User: A histidine on a loop of the target, a bacterial ThiamineS protein, meets both a strand and a helix of this 79-residue minibinder. How do mutations in the binder affect that site?

Target: MCEQTKTTVRMFGCLHTYRREQGLEPKVEMTLPAAGCTALELARELELPLEKVEAVFINHLVYPLDHHVSPGDRVAFIPTGVPGPYRLLIGIASGKTQPQTPDSP

Starting binder: SNLSVVIQVNSDKNGKPGDAFMIVTVQSKNGVKVFLVEDETSLKTMEKILSKFLSPKDAKMVLRIVRENYEEFKRKYLQ

A model of the two together, with the target as the first chain:
Amino acid sequence: MCEQTKTTVRMFGCLHTYRREQGLEPKVEMTLPAAGCTALELARELELPLEKVEAVFINHLVYPLDHHVSPGDRVAFIPTGVPGPYRLLIGIASGKTQPQTPDSP
Amino acid sequence: SNLSVVIQVNSDKNGKPGDAFMIVTVQSKNGVKVFLVEDETSLKTMEKILSKFLSPKDAKMVLRIVRENYEEFKRKYLQ
């Protein structure tokens, strides 16, 4: 198996619906530059409605959108509006990249 | 002891097949992990991470519960 693998990107919830209604695939395979990119840059390339994107899961774990994506990663974009503790925990759960800041309540 | 597991299934009210997703939040005294569960690889990744995050007993219990919910999620949303 080659080390050059495609990056898989999935979109869920209203992002999935948006893609389907535009006649676009809600799951895509992409070849990224060897240096990778941020999840935000990836969302922009896919022309996702950024105001509706809350978080990214990279290889099954949640991260903020400025997190790095490498070739071969599995990426999933999750929309805003998901209720429950998940929304509160996005900043806290990603603690490595989201330190306790005075701007948080 | 202070273990909390929350499993959330979400879908868009105007959704098309395939829009639904399952999120698992595991909280212990050592922190919080949030997972997207979409296939068997998700469960294997959870096993690796939770074995370092929880005791072996707690990790096995959480993974069993998550698998049971994932099998039901598959029947309801991925058919």

Model: That is the target's His60, near its Phe57 and Leu61. Every structure and outcome here comes from computation, not from an assay. Each step mutates the template, meaning the best binder so far, and is compared with it.

User: Start with alanine in place of Gln8, tyrosine in place of Phe21 and aspartate in place of Glu38. Gln8 hydrogen-bonds to the target's Pro83 backbone, Phe21 rests against its Phe12, Ile78, Pro79 and Val82, and Glu38 forms salt bridges with its Arg10 and Arg74. Does predicted affinity go up or down?

Model: Far down, with no reliable binding arrangement. Losing a hydrogen bond or burying a hydroxyl could hurt, but the mutations cannot be separated.

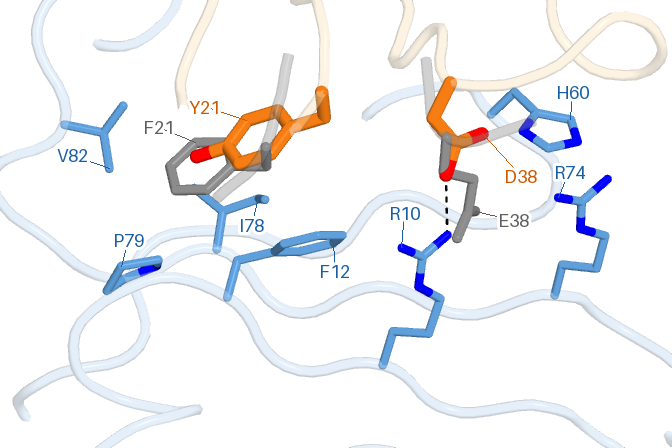
Tyrosine at 21 and aspartate at 38 near target Arg10, Phe12 and Arg74, with old side chains gray, new ones orange and target residues blue. Dashes in these pictures mark polar contacts in a single prediction; the text counts only contacts that most of the models share.

User: Leu36, on the third strand, touches the target's Phe57 and makes a backbone hydrogen bond with its His60. Would threonine in place of Leu36 leave predicted binding unaffected?

Model: No, it drops sharply, and the complex cannot be placed with confidence. Threonine is probably too short and polar to cover that aromatic ring.

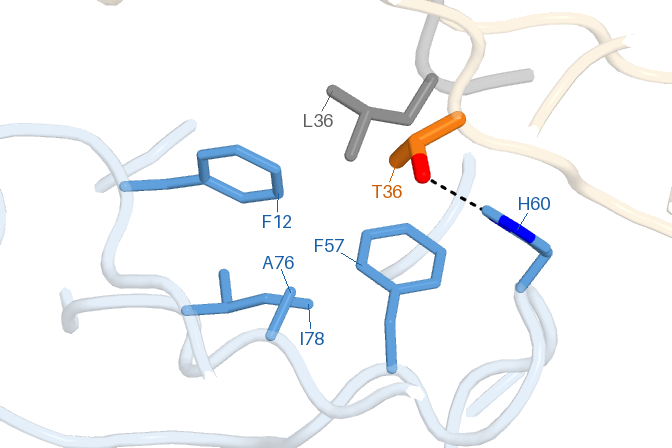
Threonine in place of Leu36, with target Phe57 and His60.

User: Thr41, in the first helix, leans on the target's His60. With glutamate in place of Thr41, is modelled binding stronger or weaker?

Model: Stronger, so this becomes the template. Glu41 forms a salt bridge with the target's Arg74, suggesting that this edge suits negative charge.

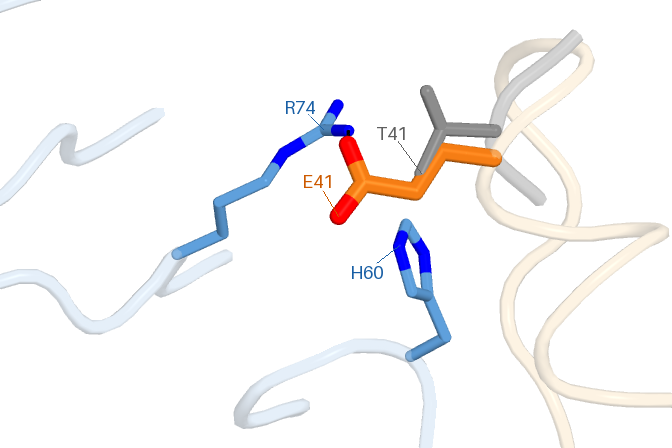
Glutamate in place of Thr41, with target His60 and Arg74.

User: Take leucine in place of Lys33, asparagine in place of that Glu41 and alanine in place of Ile49. Lys33 has no lasting contact, while Ile49 meets the target's Leu61. Is predicted affinity lost?

Model: Yes. Asn41 only grazes the target's His60, and neither Leu33 nor Ala49 holds a contact. Both the missing salt bridge and the lost packing may contribute.

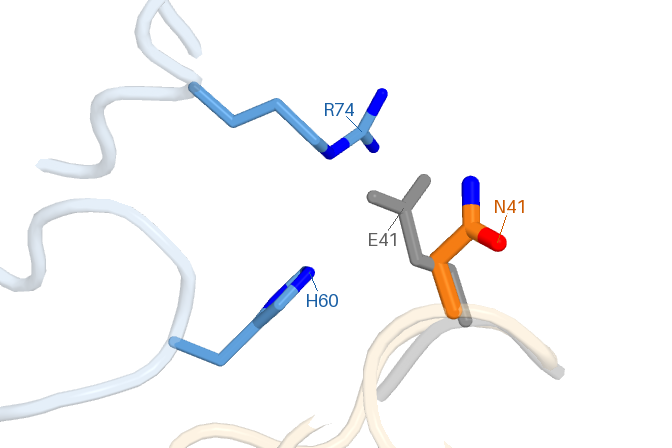
Asparagine in place of Glu41, with target His60 and Arg74.

User: Which way does leucine in place of Glu38, the partner of the target's Arg10 and Arg74, push computed affinity?

Model: Down. Leu38 settles against the target's Phe12 and the binder shifts, losing hydrogen bonds to target Gly13 and Thr17 while gaining one to Arg10. Nonpolar packing seems a poor trade for the salt bridges.

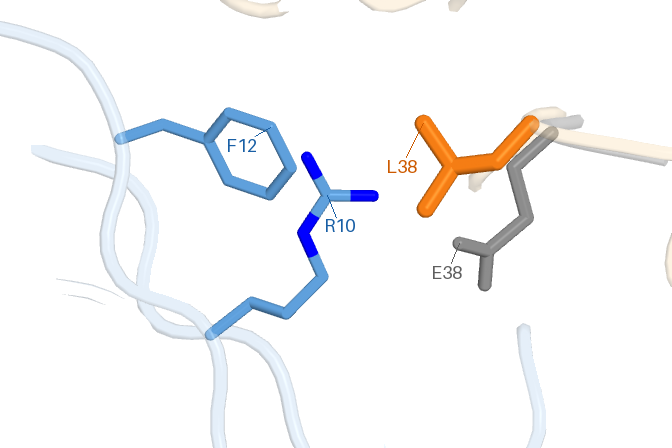
Leucine in place of Glu38, with target Arg10 and Phe12.

User: Consider aspartate in place of Gln8, histidine in place of Phe21 and serine in place of Glu38. The originals touch the target's Pro83 and Tyr86, its Phe12 patch and its arginines, respectively. Is predicted binding unchanged?

Model: No, it falls steeply, and no dependable pose emerges. Hydrogen bonding, packing and charge pairing are all at stake, so the cause is unresolved.

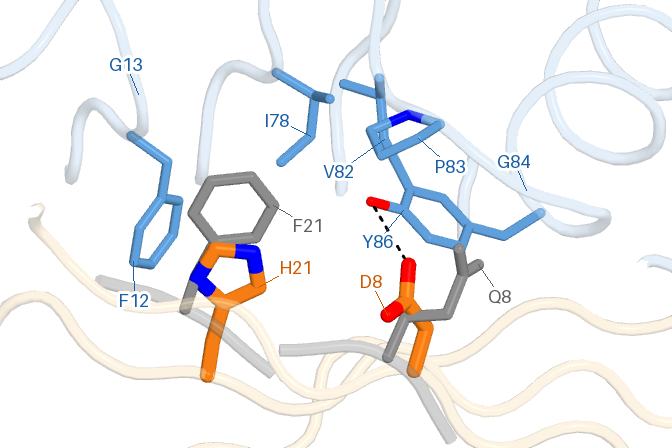
Histidine at 21 and aspartate at 8, with target Phe12, Ile78 and Pro83.

User: Now lysine in place of Asn10, leucine in place of Phe21 and glutamate in place of Ile23. Asn10 brushes the target's Val82 and Pro83, Phe21 covers its Phe12 patch, and Ile23 meets its Phe57 and Tyr86. Stronger or weaker in the model?

Model: Much weaker. The binder moves: Lys10 pairs with target Glu54 and the first strand bonds to target Ile90 and Ile92, but Gln8 loses its hydrogen bond. Leu21 keeps only target Phe12, and Glu23 only Phe57. The new bonds apparently cannot replace the nonpolar fit.

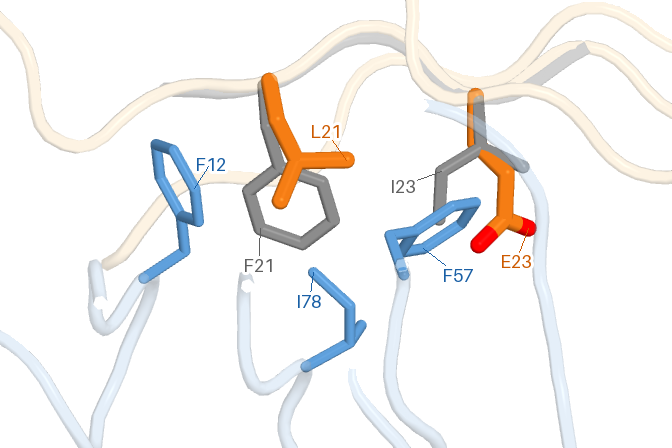
Leucine at 21 and glutamate at 23, with target Phe12, Phe57 and Ile78.

User: Try serine in place of Asp19, alanine in place of Ser42 and valine in place of Ile49. Asp19 lies against the target's His16 and Gly13, bonding backbone to backbone with the glycine; Ser42 hydrogen-bonds to its His60; Ile49 touches its Leu61. Does predicted affinity suffer?

Model: No, it improves, and all three mutations enter the template. Ser19 keeps the aspartate's contacts, and Val49 only skims target Leu61. Ala42 still touches target His60, which now hydrogen-bonds to the binder's Thr45. Small side chains may fit comfortably here, though no single mutation can be credited.

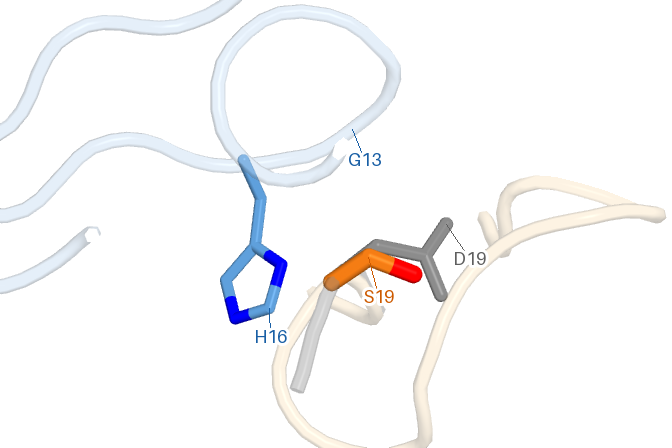
Serine in place of Asp19, with target Gly13 and His16.

User: What about isoleucine in place of Val5, tryptophan in place of Phe21 and valine in place of Leu36? Val5 has no regular partner, while the others cover the target's Phe12 patch and Phe57. Is computed affinity up or down?

Model: Down by a lot, without a trustworthy pose. Tryptophan may be too bulky or valine too short, so staying hydrophobic is seemingly not enough.

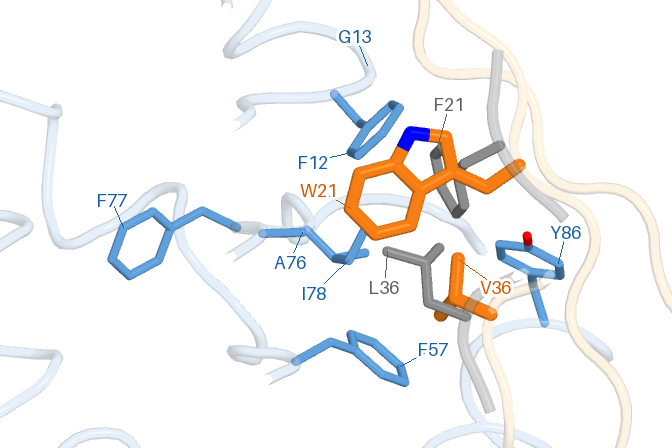
Tryptophan at 21 and valine at 36, with target Phe12, Phe57 and Ile78.

User: Next come histidine in place of Val9, aspartate in place of Glu38 and arginine in place of the binder's Lys60. Val9 grazes the target's Tyr86, Glu38 meets its arginines and His60, and Lys60 has no consistent contact. Does predicted binding stay level?

Model: No, it rises, making this the template. Asp38 keeps the salt bridge to target Arg10 and hydrogen-bonds to target His60, while His9 and Arg60 hold no contacts. The shorter acid is a plausible contributor, though not isolated. It also appeared in the first step, which suggests the other mutations caused that drop.

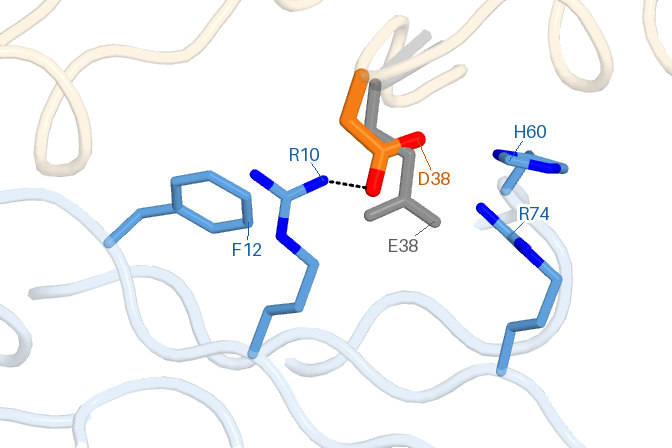
Aspartate in place of Glu38, with target Arg10, His60 and Arg74.

User: Phe21 still spans the target's Phe12, Ile78, Pro79 and Val82. With only asparagine in place of Phe21, is expected binding stronger or weaker?

Model: Weaker. Asn21 reaches just Phe12 of that patch, and the binder's Asp12 and Ser19 lose packing against target Cys14 and Gly13. A small amide probably leaves the nonpolar surface uncovered.

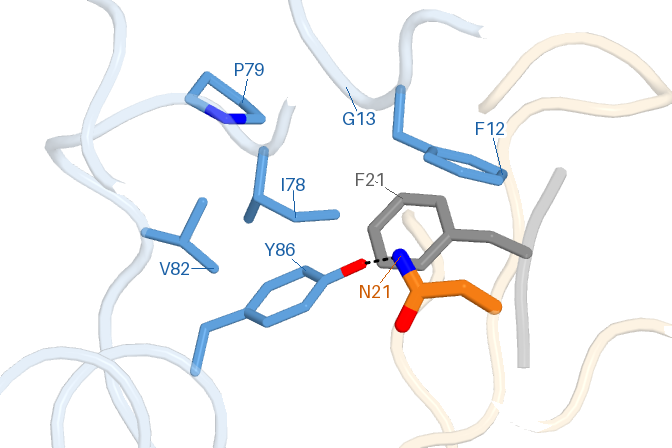
Asparagine in place of Phe21, with target Phe12, Ile78, Pro79 and Val82.

User: Suppose isoleucine in place of Phe21, valine in place of Ile23 and asparagine in place of Thr45, which sit on the target's Phe12 patch, Phe57 and His60 respectively. Does modelled affinity fall?

Model: Yes, greatly. Val23 and Asn45 keep their partners, but Ile21 misses target Pro79 and Val82, and Ser19 stops packing against target Gly13. Smaller side chains on the second strand may leave gaps.

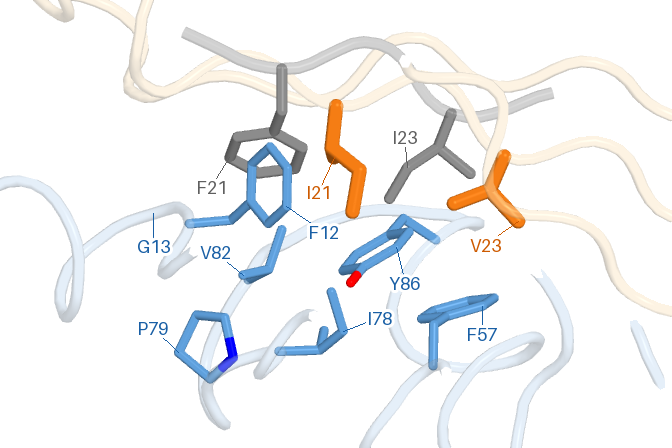
Isoleucine at 21 and valine at 23, with target Phe12, Phe57 and Ile78.

User: Take arginine in place of Gln8, isoleucine in place of Asn10 and leucine in place of Ala42. Gln8 bonds to the target's Pro83, Asn10 brushes it, and Ala42 touches its His60. Where does predicted affinity move?

Model: Steeply down. In a shifted pose, Arg8 lies against target Tyr86 and Leu88, and Ile10 grazes target Val82. Leu42 stays on target His60, but Asp38 loses its hydrogen bond there, perhaps through crowding.

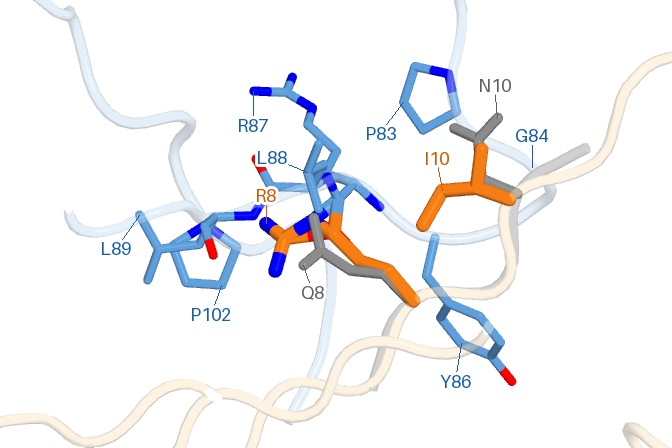
Arginine at 8 and isoleucine at 10, with target Pro83, Tyr86 and Leu88.

User: Would leucine in place of Gln27, threonine in place of Asp38 and proline in place of Ala42 leave computed binding alone? Gln27 has no stable partner, Asp38 holds the target's Arg10 and His60, and Ala42 meets that histidine too.

Model: No, it drops heavily. Leu27 and Pro42 hold no contacts, Thr38 rests on target Phe12, and the binder's Asp39 switches from target Arg74 to Arg10. Removing an acid likely costs something, and proline may distort the helix.

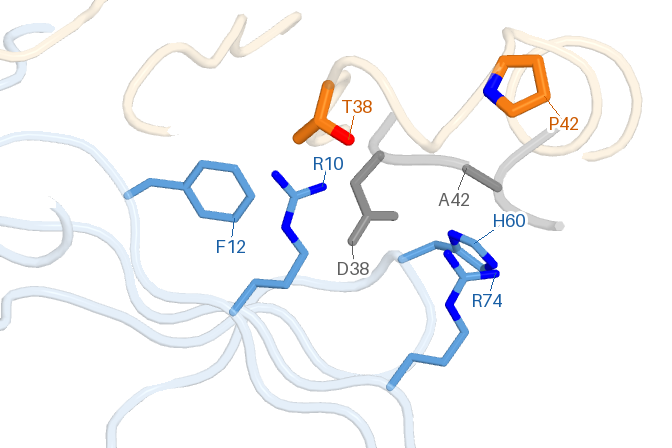
Threonine at 38 and proline at 42, with target Arg10, Phe12 and His60.

User: Consider threonine in place of Ser19, leucine in place of Ala20 and methionine in place of Leu36. Ser19 adjoins the target's Gly13 and His16, Ala20 skims its Phe12, and Leu36 meets its Phe57 and His60. Is the prediction stronger or weaker binding?

Model: Far weaker. Met36 keeps the leucine's contacts and adds target Ala76, but Thr19 and Leu20 come away, and Phe21 loses target Ile78 and Pro79. Extra bulk may lift this loop off the surface.

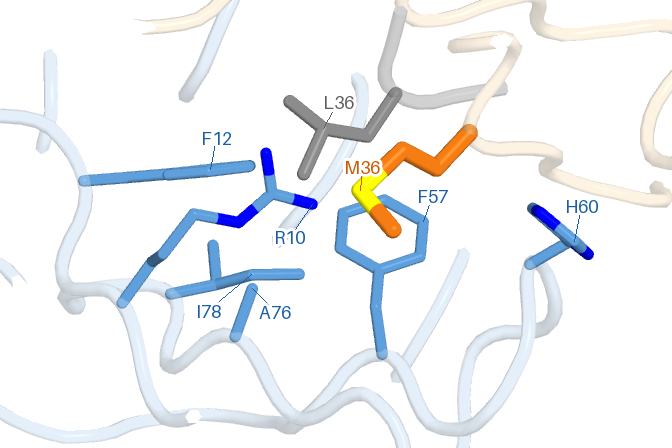
Methionine in place of Leu36, with target Phe57, His60 and Ala76.

User: Does histidine in place of Phe21, alone on the target's Phe12 patch, cost predicted affinity?

Model: Yes. His21 touches target Phe12 and Ile78 but not Pro79 or Val82. A smaller, more polar ring seems to cover the patch less well.

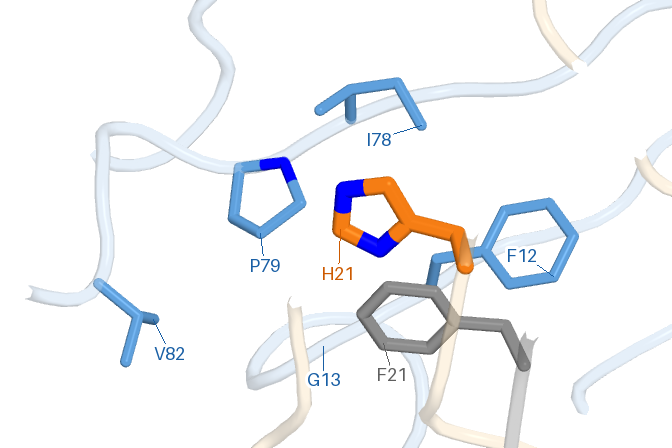
Histidine in place of Phe21, with target Phe12, Ile78, Pro79 and Val82.

User: Try alanine in place of Ser19, lysine in place of Glu41 and arginine in place of Thr45. Ser19 meets the target's Gly13 and His16, Glu41 now only brushes its His60, and Thr45 leans on that histidine. Up or down for modelled affinity?

Model: Far down. Each new residue keeps the old contacts, so these don't explain it. Added positive charge near the target's arginines is one possibility.

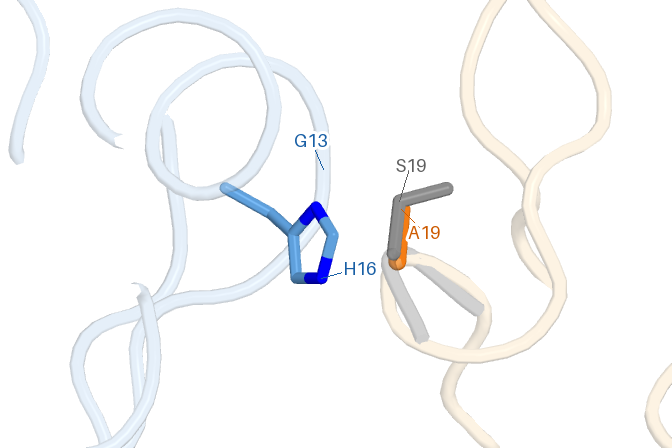
Alanine in place of Ser19, with target Gly13 and His16.

User: Gln8 hydrogen-bonds to the backbone of the target's Pro83. Is leucine in place of Gln8 predicted to be neutral?

Model: No, binding declines. Leu8 touches the proline but cannot hydrogen-bond through its side chain; the binder shifts, and its Asp12 leaves target Cys14. The amide likely helps position the first strand.

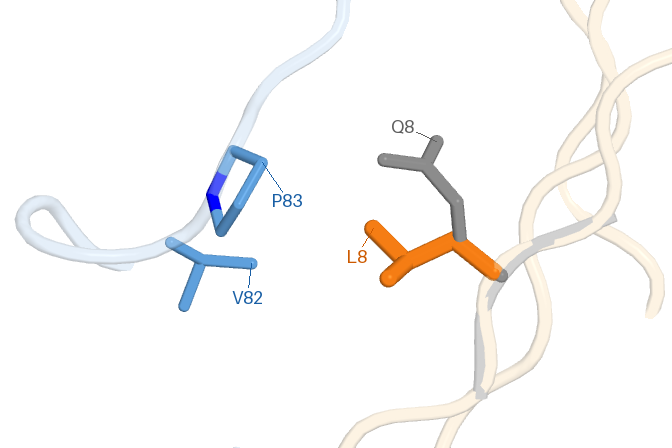
Leucine in place of Gln8, with target Val82 and Pro83.

User: Now phenylalanine in place of Lys16, glutamine in place of Asp39 and histidine in place of Thr45. Lys16 lies against the target's like-charged Arg20, Asp39 pairs with its Arg74, and Thr45 touches its His60. Stronger or weaker, as computed?

Model: Much weaker. Phe16 meets target His16, Thr17 and Arg20, while His45 touches target His60 and Leu61 and bonds to the target's Asn59 backbone. Gln39 only grazes Arg74 and its neighbors, so the lost salt bridge may outweigh those additions.

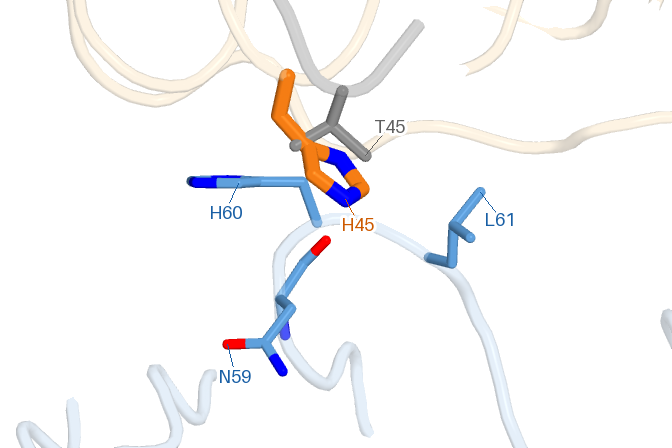
Histidine in place of Thr45, with target Asn59, His60 and Leu61.

User: Which design comes out best, and what does this target want?

Model: The template from the tenth step, carrying His9, Ser19, Asp38, Glu41, Ala42, Val49 and Arg60. It has a confidently modelled interface and is predicted to bind far better than the start.

Best binder: SNLSVVIQHNSDKNGKPGSAFMIVTVQSKNGVKVFLVDDEEALKTMEKVLSKFLSPKDARMVLRIVRENYEEFKRKYLQ

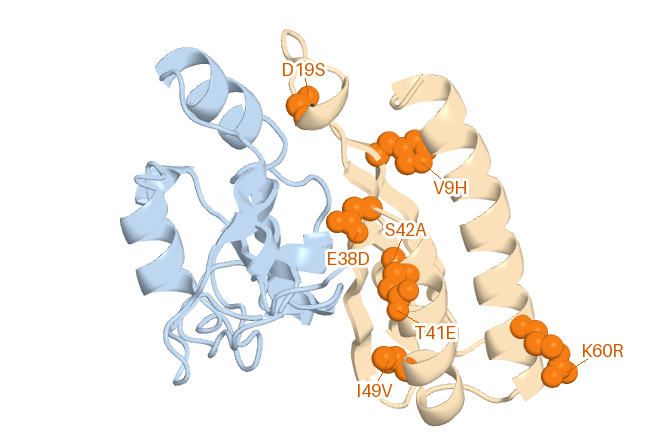
The final complex, target pale blue and binder pale orange, with side chains that differ from the start as orange spheres.

The predictions favor a closely fitted nonpolar center: the binder's Phe21 across the target's Phe12, Ile78, Pro79 and Val82, and its Leu36, alongside Ile23 and Val34, on the target's Phe57. Around that center they favor Gln8 bonding to the target's Pro83 backbone, and the acids Asp38 and Asp39 facing its Arg10 and Arg74. Glutamate at binder position 41 helps too, although its salt bridge does not persist. On evidence from combined mutations, they also favor compact residues, with Ser19 at the target's Gly13 and Ala42 and Thr45 at its His60.

They disfavor replacing Phe21 or Gln8, putting threonine at 36 and removing the acid at 38. Less certainly, they warn against bulk at binder positions 19 and 20 and positive charge at 41 and 45.